# Fitting a helical minibinder to an FMN reductase-like protein

A tryptophan sits among hydrophobic side chains on one helix of the target, beside a loop carrying two prolines. The target is an NADPH-dependent FMN reductase-like domain-containing protein from Bacillales, and the binder is a 65-residue minibinder that meets it with two helices. Every structure and binding effect described here is computed rather than measured.

Target sequence: MSENKLTITAICGSLREGSFNRRVLKAMEELAPKHWEIHHVDISAIPLYNSDIESHGDPQSVVELKESIRTADGVLIVTPEYNMGIPGVLKNALDWASRPARSSVLIQKPFAIAGATPGSGGTAQSQAQVRQTLLAMNAYTMPGPKVLIGSVHEKLNETTGELVDEATLRHLEKFLIAFEQWILIFKQS

Starting binder: MMSLAEAIEAIVQRYARYIELVVAFAKEHDIDEDTLDEKVQQLLGRLREDIREEREEHQRRALAQ

In silico complex, binder last:
Amino acid sequence: MSENKLTITAICGSLREGSFNRRVLKAMEELAPKHWEIHHVDISAIPLYNSDIESHGDPQSVVELKESIRTADGVLIVTPEYNMGIPGVLKNALDWASRPARSSVLIQKPFAIAGATPGSGGTAQSQAQVRQTLLAMNAYTMPGPKVLIGSVHEKLNETTGELVDEATLRHLEKFLIAFEQWILIFKQS
Amino acid sequence: MMSLAEAIEAIVQRYARYIELVVAFAKEHDIDEDTLDEKVQQLLGRLREDIREEREEHQRRALAQ
């Protein structure tokens, strides 16, 4: 009945409510094919990774993160860049999700990464770190097209905060179509 | 139970599969050559590292017995 339905876990690497990367994720959700089910994961409640904590069982926020990833056909990350790198909260969430290493929910999971910054770099260095991290965790990250949104504050409606730049929106749509094709490769294999 | 050779074979096969899928995907999408090369080089580098880590783990197990 629900042919071609895809379940997507969405993770934003920024915690603050008005962040540019949350606005980009909202635009992606509106552009996504109608047959996608997008499940947002809140990483704000995840404690810093600590094997002593893990030894007593996963915190509920970690259980929820892992279950969302486990049941997803693909994971979409939209991340800022802090100090030329991956945000600490995002790295922490991935570190928890990678445990235990031999049965991690990340193994062979399709990922795609996008990011936005008011600067000119478009989160290129943060994304490189996320790609390296996911590779080490045996995830299958889509190589491209890349989404590196620079000068993002100039691409939003000043009043509503919505992403309105037409070239950016068209690129996001192409990115989402490519991500569906990436996911389908692994569902068929 | 798995010999070192069998373990290395499994690692190589996993990375070969991943590289094949990346290349096939790049043929269907307009991925620039530098991006494709970067991804393939990252996979080859990780393959080398995974083999090294597997050899070290096998040596550690042998010493523990």
């Amino acid at each position: 009945m629900s042919e071609n339905k895809l379940t997507i876990t969405a993770i934003c690497g920024s915690l603050r409510e008005g962040s540019f990367n949350r606005r980009v994720l909202k635009a992606m959700e509106e552009l996504a094919p109608k047959h996608w089910e997008i499940h947002h994961v809140d990483i704000s409640a995840i404690p810093l990774y600590n094997s002593d904590i893990e030894s007593h069982g996963d915190p509920q926020s970690v259980v929820e993160l892992k279950e969302s990833i486990r049941t997803a056909d693909g994971v979409l990350i939209v991340t800022p860049e802090y100090n030329m790198g991956i945000p600490g909260v995002l790295k922490n969430a991935l570190d928890w999700a990678s445990r235990p290493a031999r049965s991690s929910v990340l193994i062979q999971k399709p990922f795609a990464i996008a990011g936005a910054t008011p600067g000119s770099g478009g989160t290129a260095q943060s994304q490189a770190q996320v790609r390296q991290t996911l590779l080490a965790m045996n995830a299958y990250t889509m190589p491209g097209p890349k989404v590196l949104i620079g000068s993002v504050h100039e691409k939003l409606n000043e009043t509503t905060g919505e992403l309105v730049d037409e070239a950016t929106l068209r690129h996001l749509e192409k990115f989402l179509i490519a991500f569906e094709q990436w996911i389908l490769i692994f569902k068929q294999s | 139970m798995m010999s070192l050779a069998e373990a290395i074979e499994a690692i190589v096969q996993r990375y070969a599969r991943y590289i094949e899928l990346v290349v096939a995907f790049a043929k269907e999408h307009d991925i620039d050559e530098d991006t494709l090369d970067e991804k393939v080089q990252q996979l080859l580098g990780r393959l080398r590292e995974d083999i090294r880590e597997e050899r070290e783990e096998h040596q550690r197990r042998a010493l523990a017995q």

## 1. F25Y

Phe25, on the binder's first helix, lies against the target's Met142, Pro143, Ala178, Gln181, Trp182 and Ile185. Adding a hydroxyl is predicted to be harmless but brings no gain, so Phe25 stays. The variant cannot be placed reliably, which leaves it uncertain whether tyrosine fills the same space.

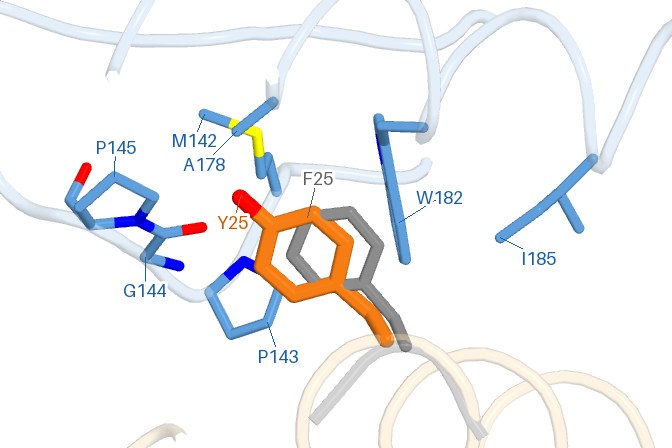
F25Y overlaid on the earlier pose, with the old side chain gray, the new one orange, and target residues including Pro143 and Trp182 blue. Dashes in these pictures mark polar contacts in a single prediction; the text follows the consensus of the predictions, so the two can differ.

## 2. L21S

One turn earlier, Leu21 rests on the target's Ile185 and Phe186. With serine here, the design underperforms the start in silico and is set aside. No dependable pose emerges, but a small polar side chain would plausibly cover this greasy patch poorly.

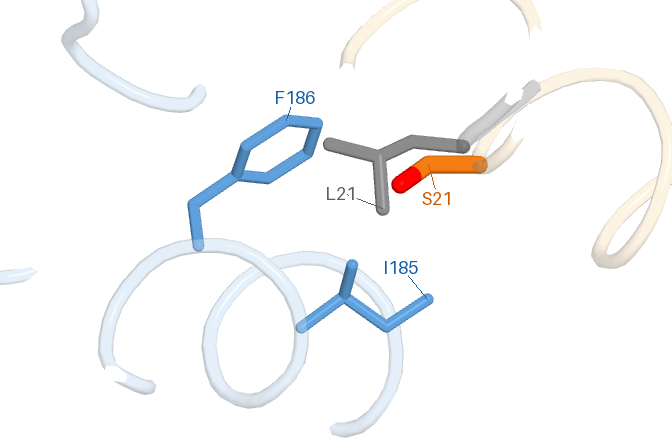
L21S beside target residues Ile185 and Phe186.

## 3. L43V

Leu43, on the second helix, touches the target's Leu135. Shortening it to valine gives a far better predicted binder, which becomes the best design so far.

Val43 itself makes no lasting target contact. Elsewhere, binder Tyr18 reaches target Phe186, Val22 reaches Trp182, and Arg46 hydrogen-bonds to the Ala136 backbone, while the binder's Arg14, Arg17 and Tyr18 lose hydrogen bonds. The smaller side chain may let the helices settle more favorably.

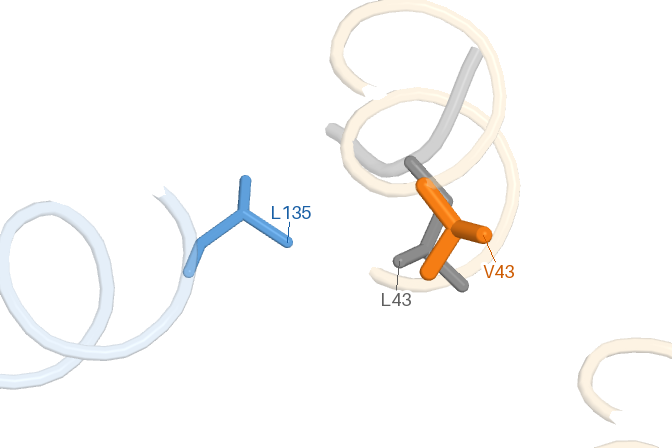
L43V beside target residue Leu135.

## 4. Y15R, L21V and V22I

On the first helix, Tyr15 grazes the target's Asn138, Leu21 covers Ile185 and Phe186, and Val22 meets Trp182. Mutating them together is predicted to be very harmful, and the L43V design stands.

Arg15 hydrogen-bonds to Asn138 and Val21 adds contact with Trp182, but Ile22 only skims the target. The recently gained Tyr18 contact and Arg46 backbone bond disappear. The altered branching may disturb the fit, though no single mutation can be blamed.

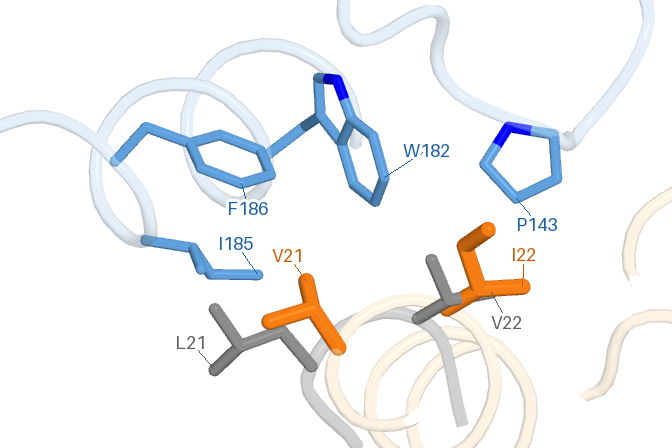
L21V and V22I with target residues Pro143, Trp182, Ile185 and Phe186.

## 5. R46L

Arg46, on the second helix, lies along the target's Leu135 and Ala136, hydrogen-bonding to the Ala136 backbone and to Asn138. The leucine variant underperforms badly in silico and is dropped. Leu46 still touches Leu135, now joined by binder Gln42, but its side chain cannot donate hydrogen bonds, a likely cause of the decline.

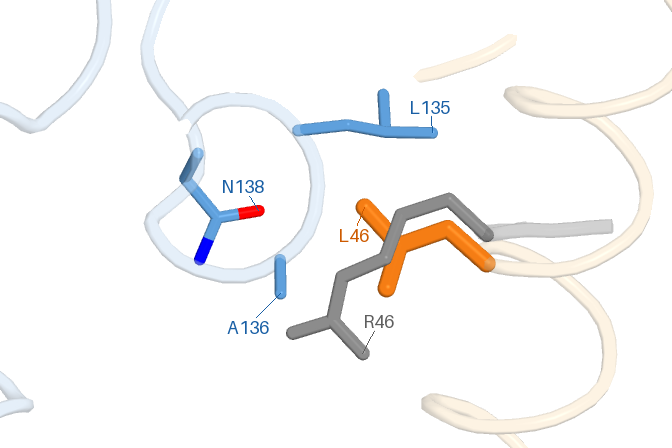
R46L with target residues Leu135, Ala136 and Asn138.

## 6. H29Q, D37R and K39Y

His29, on the first helix, touches the target's Ala178 and Gln181. On the second, Asp37 has no stable partner, while Lys39 leans on target Pro143 and hydrogen-bonds to the Thr141 backbone. The combination is predicted to be helpful, and all three mutations join L43V in the best design so far.

Gln29 keeps only Ala178, and Arg37 stays clear of the target. Tyr39 preserves the lysine's interactions and adds packing against target Arg131 and Thr141. Its ring is a plausible contributor, but the mutations are not tested separately.

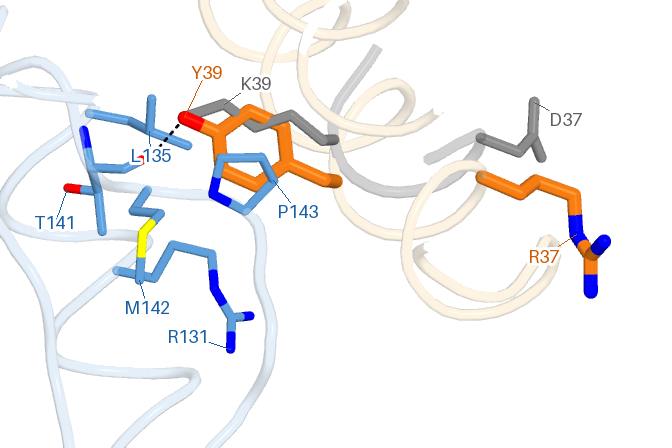
K39Y and D37R, with target residues including Arg131, Thr141 and Pro143.

## 7. Y39D

Aspartate now replaces Tyr39, which spans the target's Arg131, Thr141 and Pro143. The result is a much poorer predicted binder, so tyrosine remains. Asp39 only brushes Arg131 and Pro143, and the backbone hydrogen bond is gone. Unlike lysine and tyrosine, it seems too short to reach the loop properly, even with an opposite charge nearby.

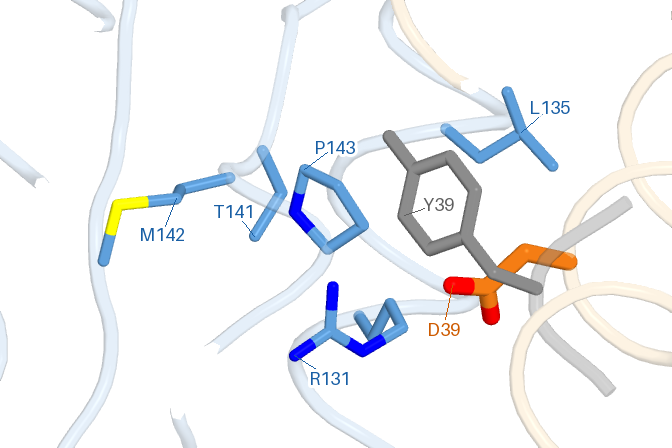
Y39D with target residues including Arg131, Thr141 and Pro143.

## 8. V22R

In the best design so far, Val22 of the first helix sits against the target's Pro143. Arginine here is predicted to be severely harmful and is not kept. There is no trustworthy pose to inspect, but a long charged side chain probably fits poorly between target Pro143 and Trp182.

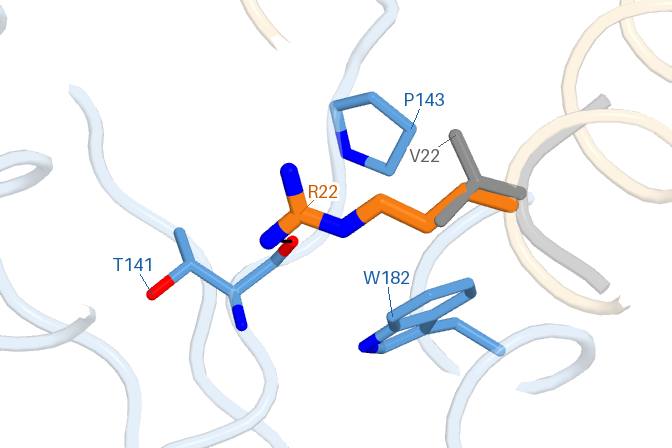
V22R with target residues Thr141, Pro143 and Trp182.

## 9. R14G, R37D and Q42N

Neither Arg14 on the first helix nor Arg37 on the second holds a target contact, whereas Gln42 hydrogen-bonds to target Arg131. This design performs about level in silico with the best design so far and does not replace it.

Gly14 and Asp37 stay off the target, and Asn42 grazes Leu135. The salt bridge from binder Glu38 to target Lys146 is lost, suggesting that it and the Gln42 bond are dispensable.

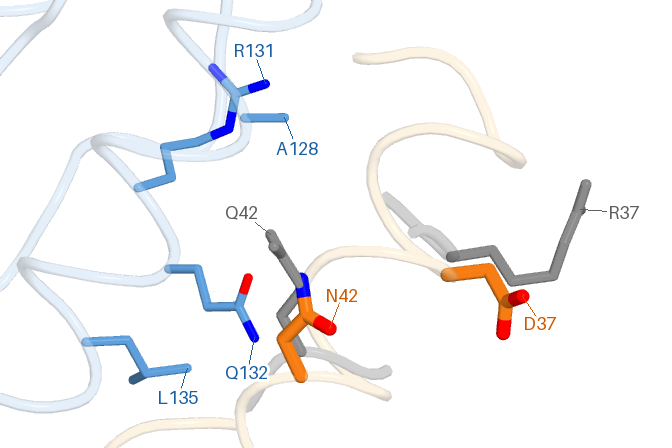
Q42N and R37D, with target residues Ala128, Arg131, Gln132 and Leu135.

## 10. Q41N

Gln41, on the second helix, has no persistent target contact. Shortening it is predicted to be harmless, without a benefit to carry forward. Asn41 is equally uninvolved, which probably explains the indifference.

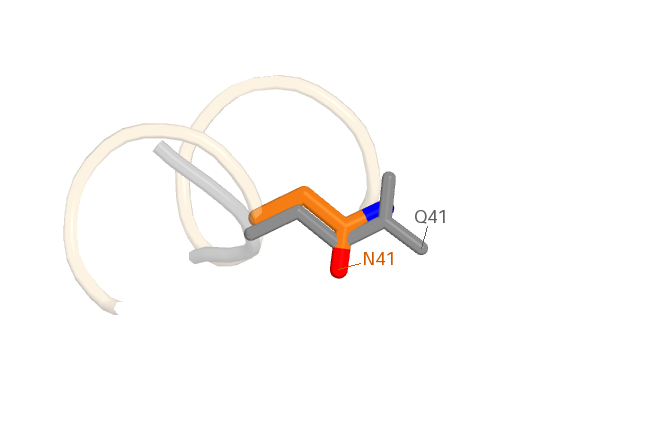
Q41N, with no target residue near enough to draw.

## 11. V23I

Val23 belongs to the first helix but does not engage the target. Isoleucine makes neither a better nor a poorer predicted binder, and valine stays. Ile23 finds no partner either, so its extra carbon apparently adds nothing to the interface.

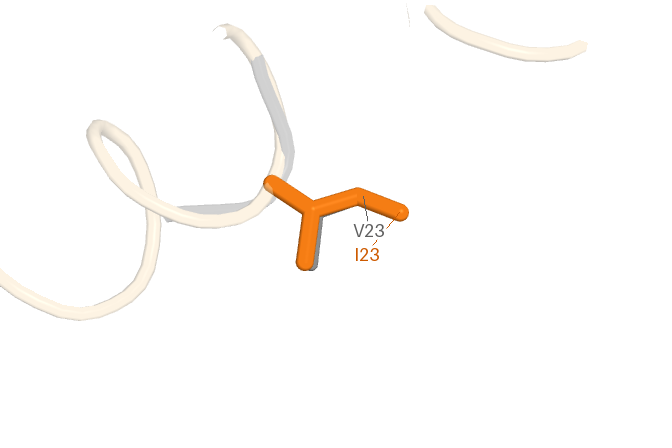
V23I, with no target residue within drawing range.

## 12. E57D

Far along the second helix, Glu57 forms a salt bridge with the target's Arg102. The aspartate variant ties in silico with the best design so far, which is retained. Asp57 keeps the charge but loses the bridge, so this pairing seems to contribute little.

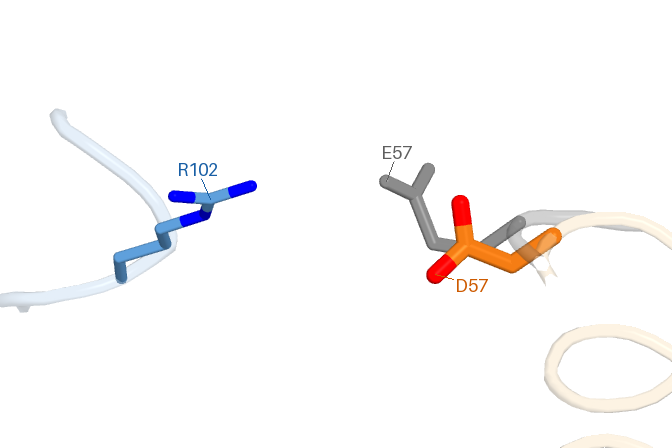
E57D with target residue Arg102.

## 13. F25E, Y39F and Q42M

Phe25 occupies the patch around target Trp182, Tyr39 bonds to the Thr141 backbone, and Gln42 bonds to Arg131. Changing all three yields a far poorer predicted binder, which is discarded.

Glu25 retains only Pro143 and Trp182. Phe39 touches Arg131 and Pro143 but lacks the hydrogen bond, and Met42 lies against Arg131, Gln132 and Leu135. Placing a charge on the hydrophobic patch is a likely cost, although the other mutations may share responsibility.

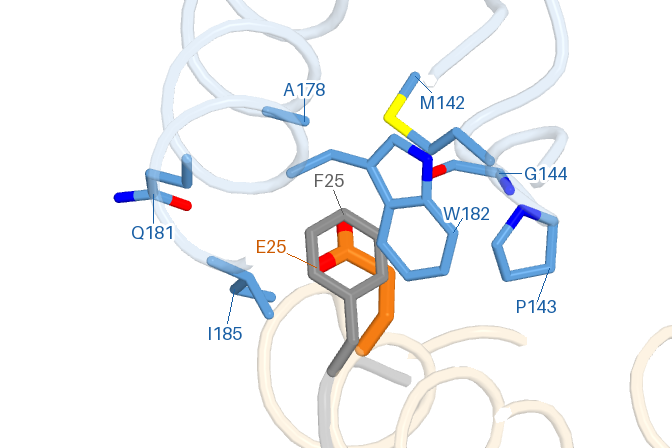
F25E with target residues including Met142, Pro143, Trp182 and Ile185.

## 14. F25A, R46D and E57D

These mutations replace Phe25 by target Trp182, Arg46 against Leu135 and Ala136, and Glu57 opposite Arg102. Together they are predicted to be highly harmful, and none is kept. The resulting pose is too uncertain to read. Since E57D alone is tolerated, suspicion falls on the missing ring, the charge reversal at position 46, or both.

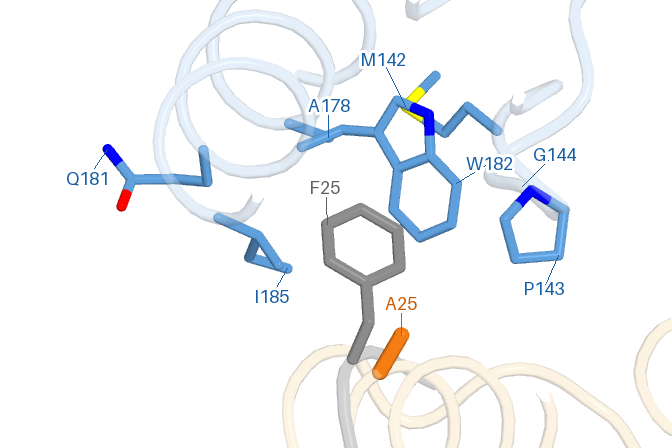
F25A overlaid on the earlier pose, with target residues including Met142, Pro143 and Trp182.

## 15. Q42G

Glycine removes the second helix's Gln42 side chain, which hydrogen-bonds to target Arg131. This design outperforms the best design so far in silico and takes its place.

Gly42 lightly touches Leu135. Binder Tyr15 gains a hydrogen bond to Asn138, Val22 shifts from Pro143 to Trp182, Tyr39 leaves Arg131, and the Glu38 salt bridge goes. The design containing Q42N shares these shifts except for the Tyr15 bond, so removing the side chain may permit a subtly better fit. The contacts do not settle the cause.

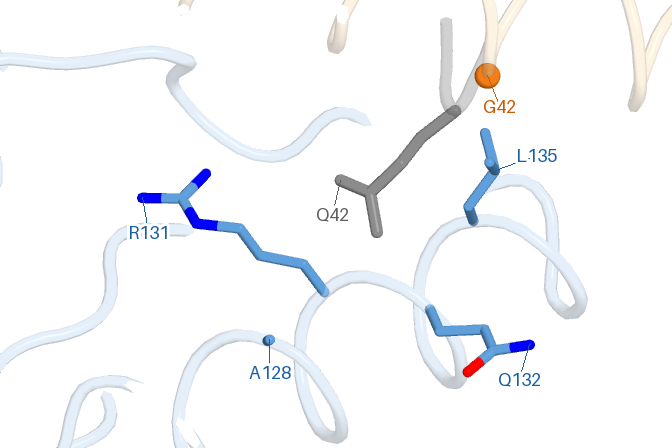
Q42G with target residues Ala128, Arg131, Gln132 and Leu135.

## What the target wants from a binder

The best design overall carries H29Q, D37R, K39Y, Q42G and L43V. It is a far better predicted binder than the start, with a confidently modelled interface.

Final binder: MMSLAEAIEAIVQRYARYIELVVAFAKEQDIDEDTLREYVQGVLGRLREDIREEREEHQRRALAQ

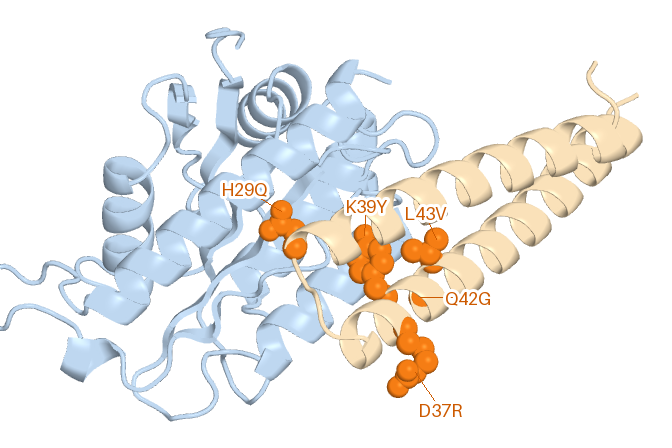
The final complex, with the target pale blue, the binder pale orange, and side chains that differ from the start as orange spheres.

The predictions favor a hydrophobic face on the binder's first helix: Tyr18, Leu21, a compact Val22 and an aromatic ring at 25, together covering the target's Pro143, Trp182, Ile185 and Phe186. On the second helix, they favor long side chains that both pack and donate hydrogen bonds to the target's backbone, as Tyr39 does at Thr141 and Arg46 at Ala136.

Near target Leu135, less bulk fares well, with glycine at binder position 42 and valine at 43. Conservative changes at 23, 41 and 57 matter little. The predictions argue against serine at 21, charge at 22 and probably at 25, and trading the long donors at 39 and 46 for shorter side chains that cannot make their bonds.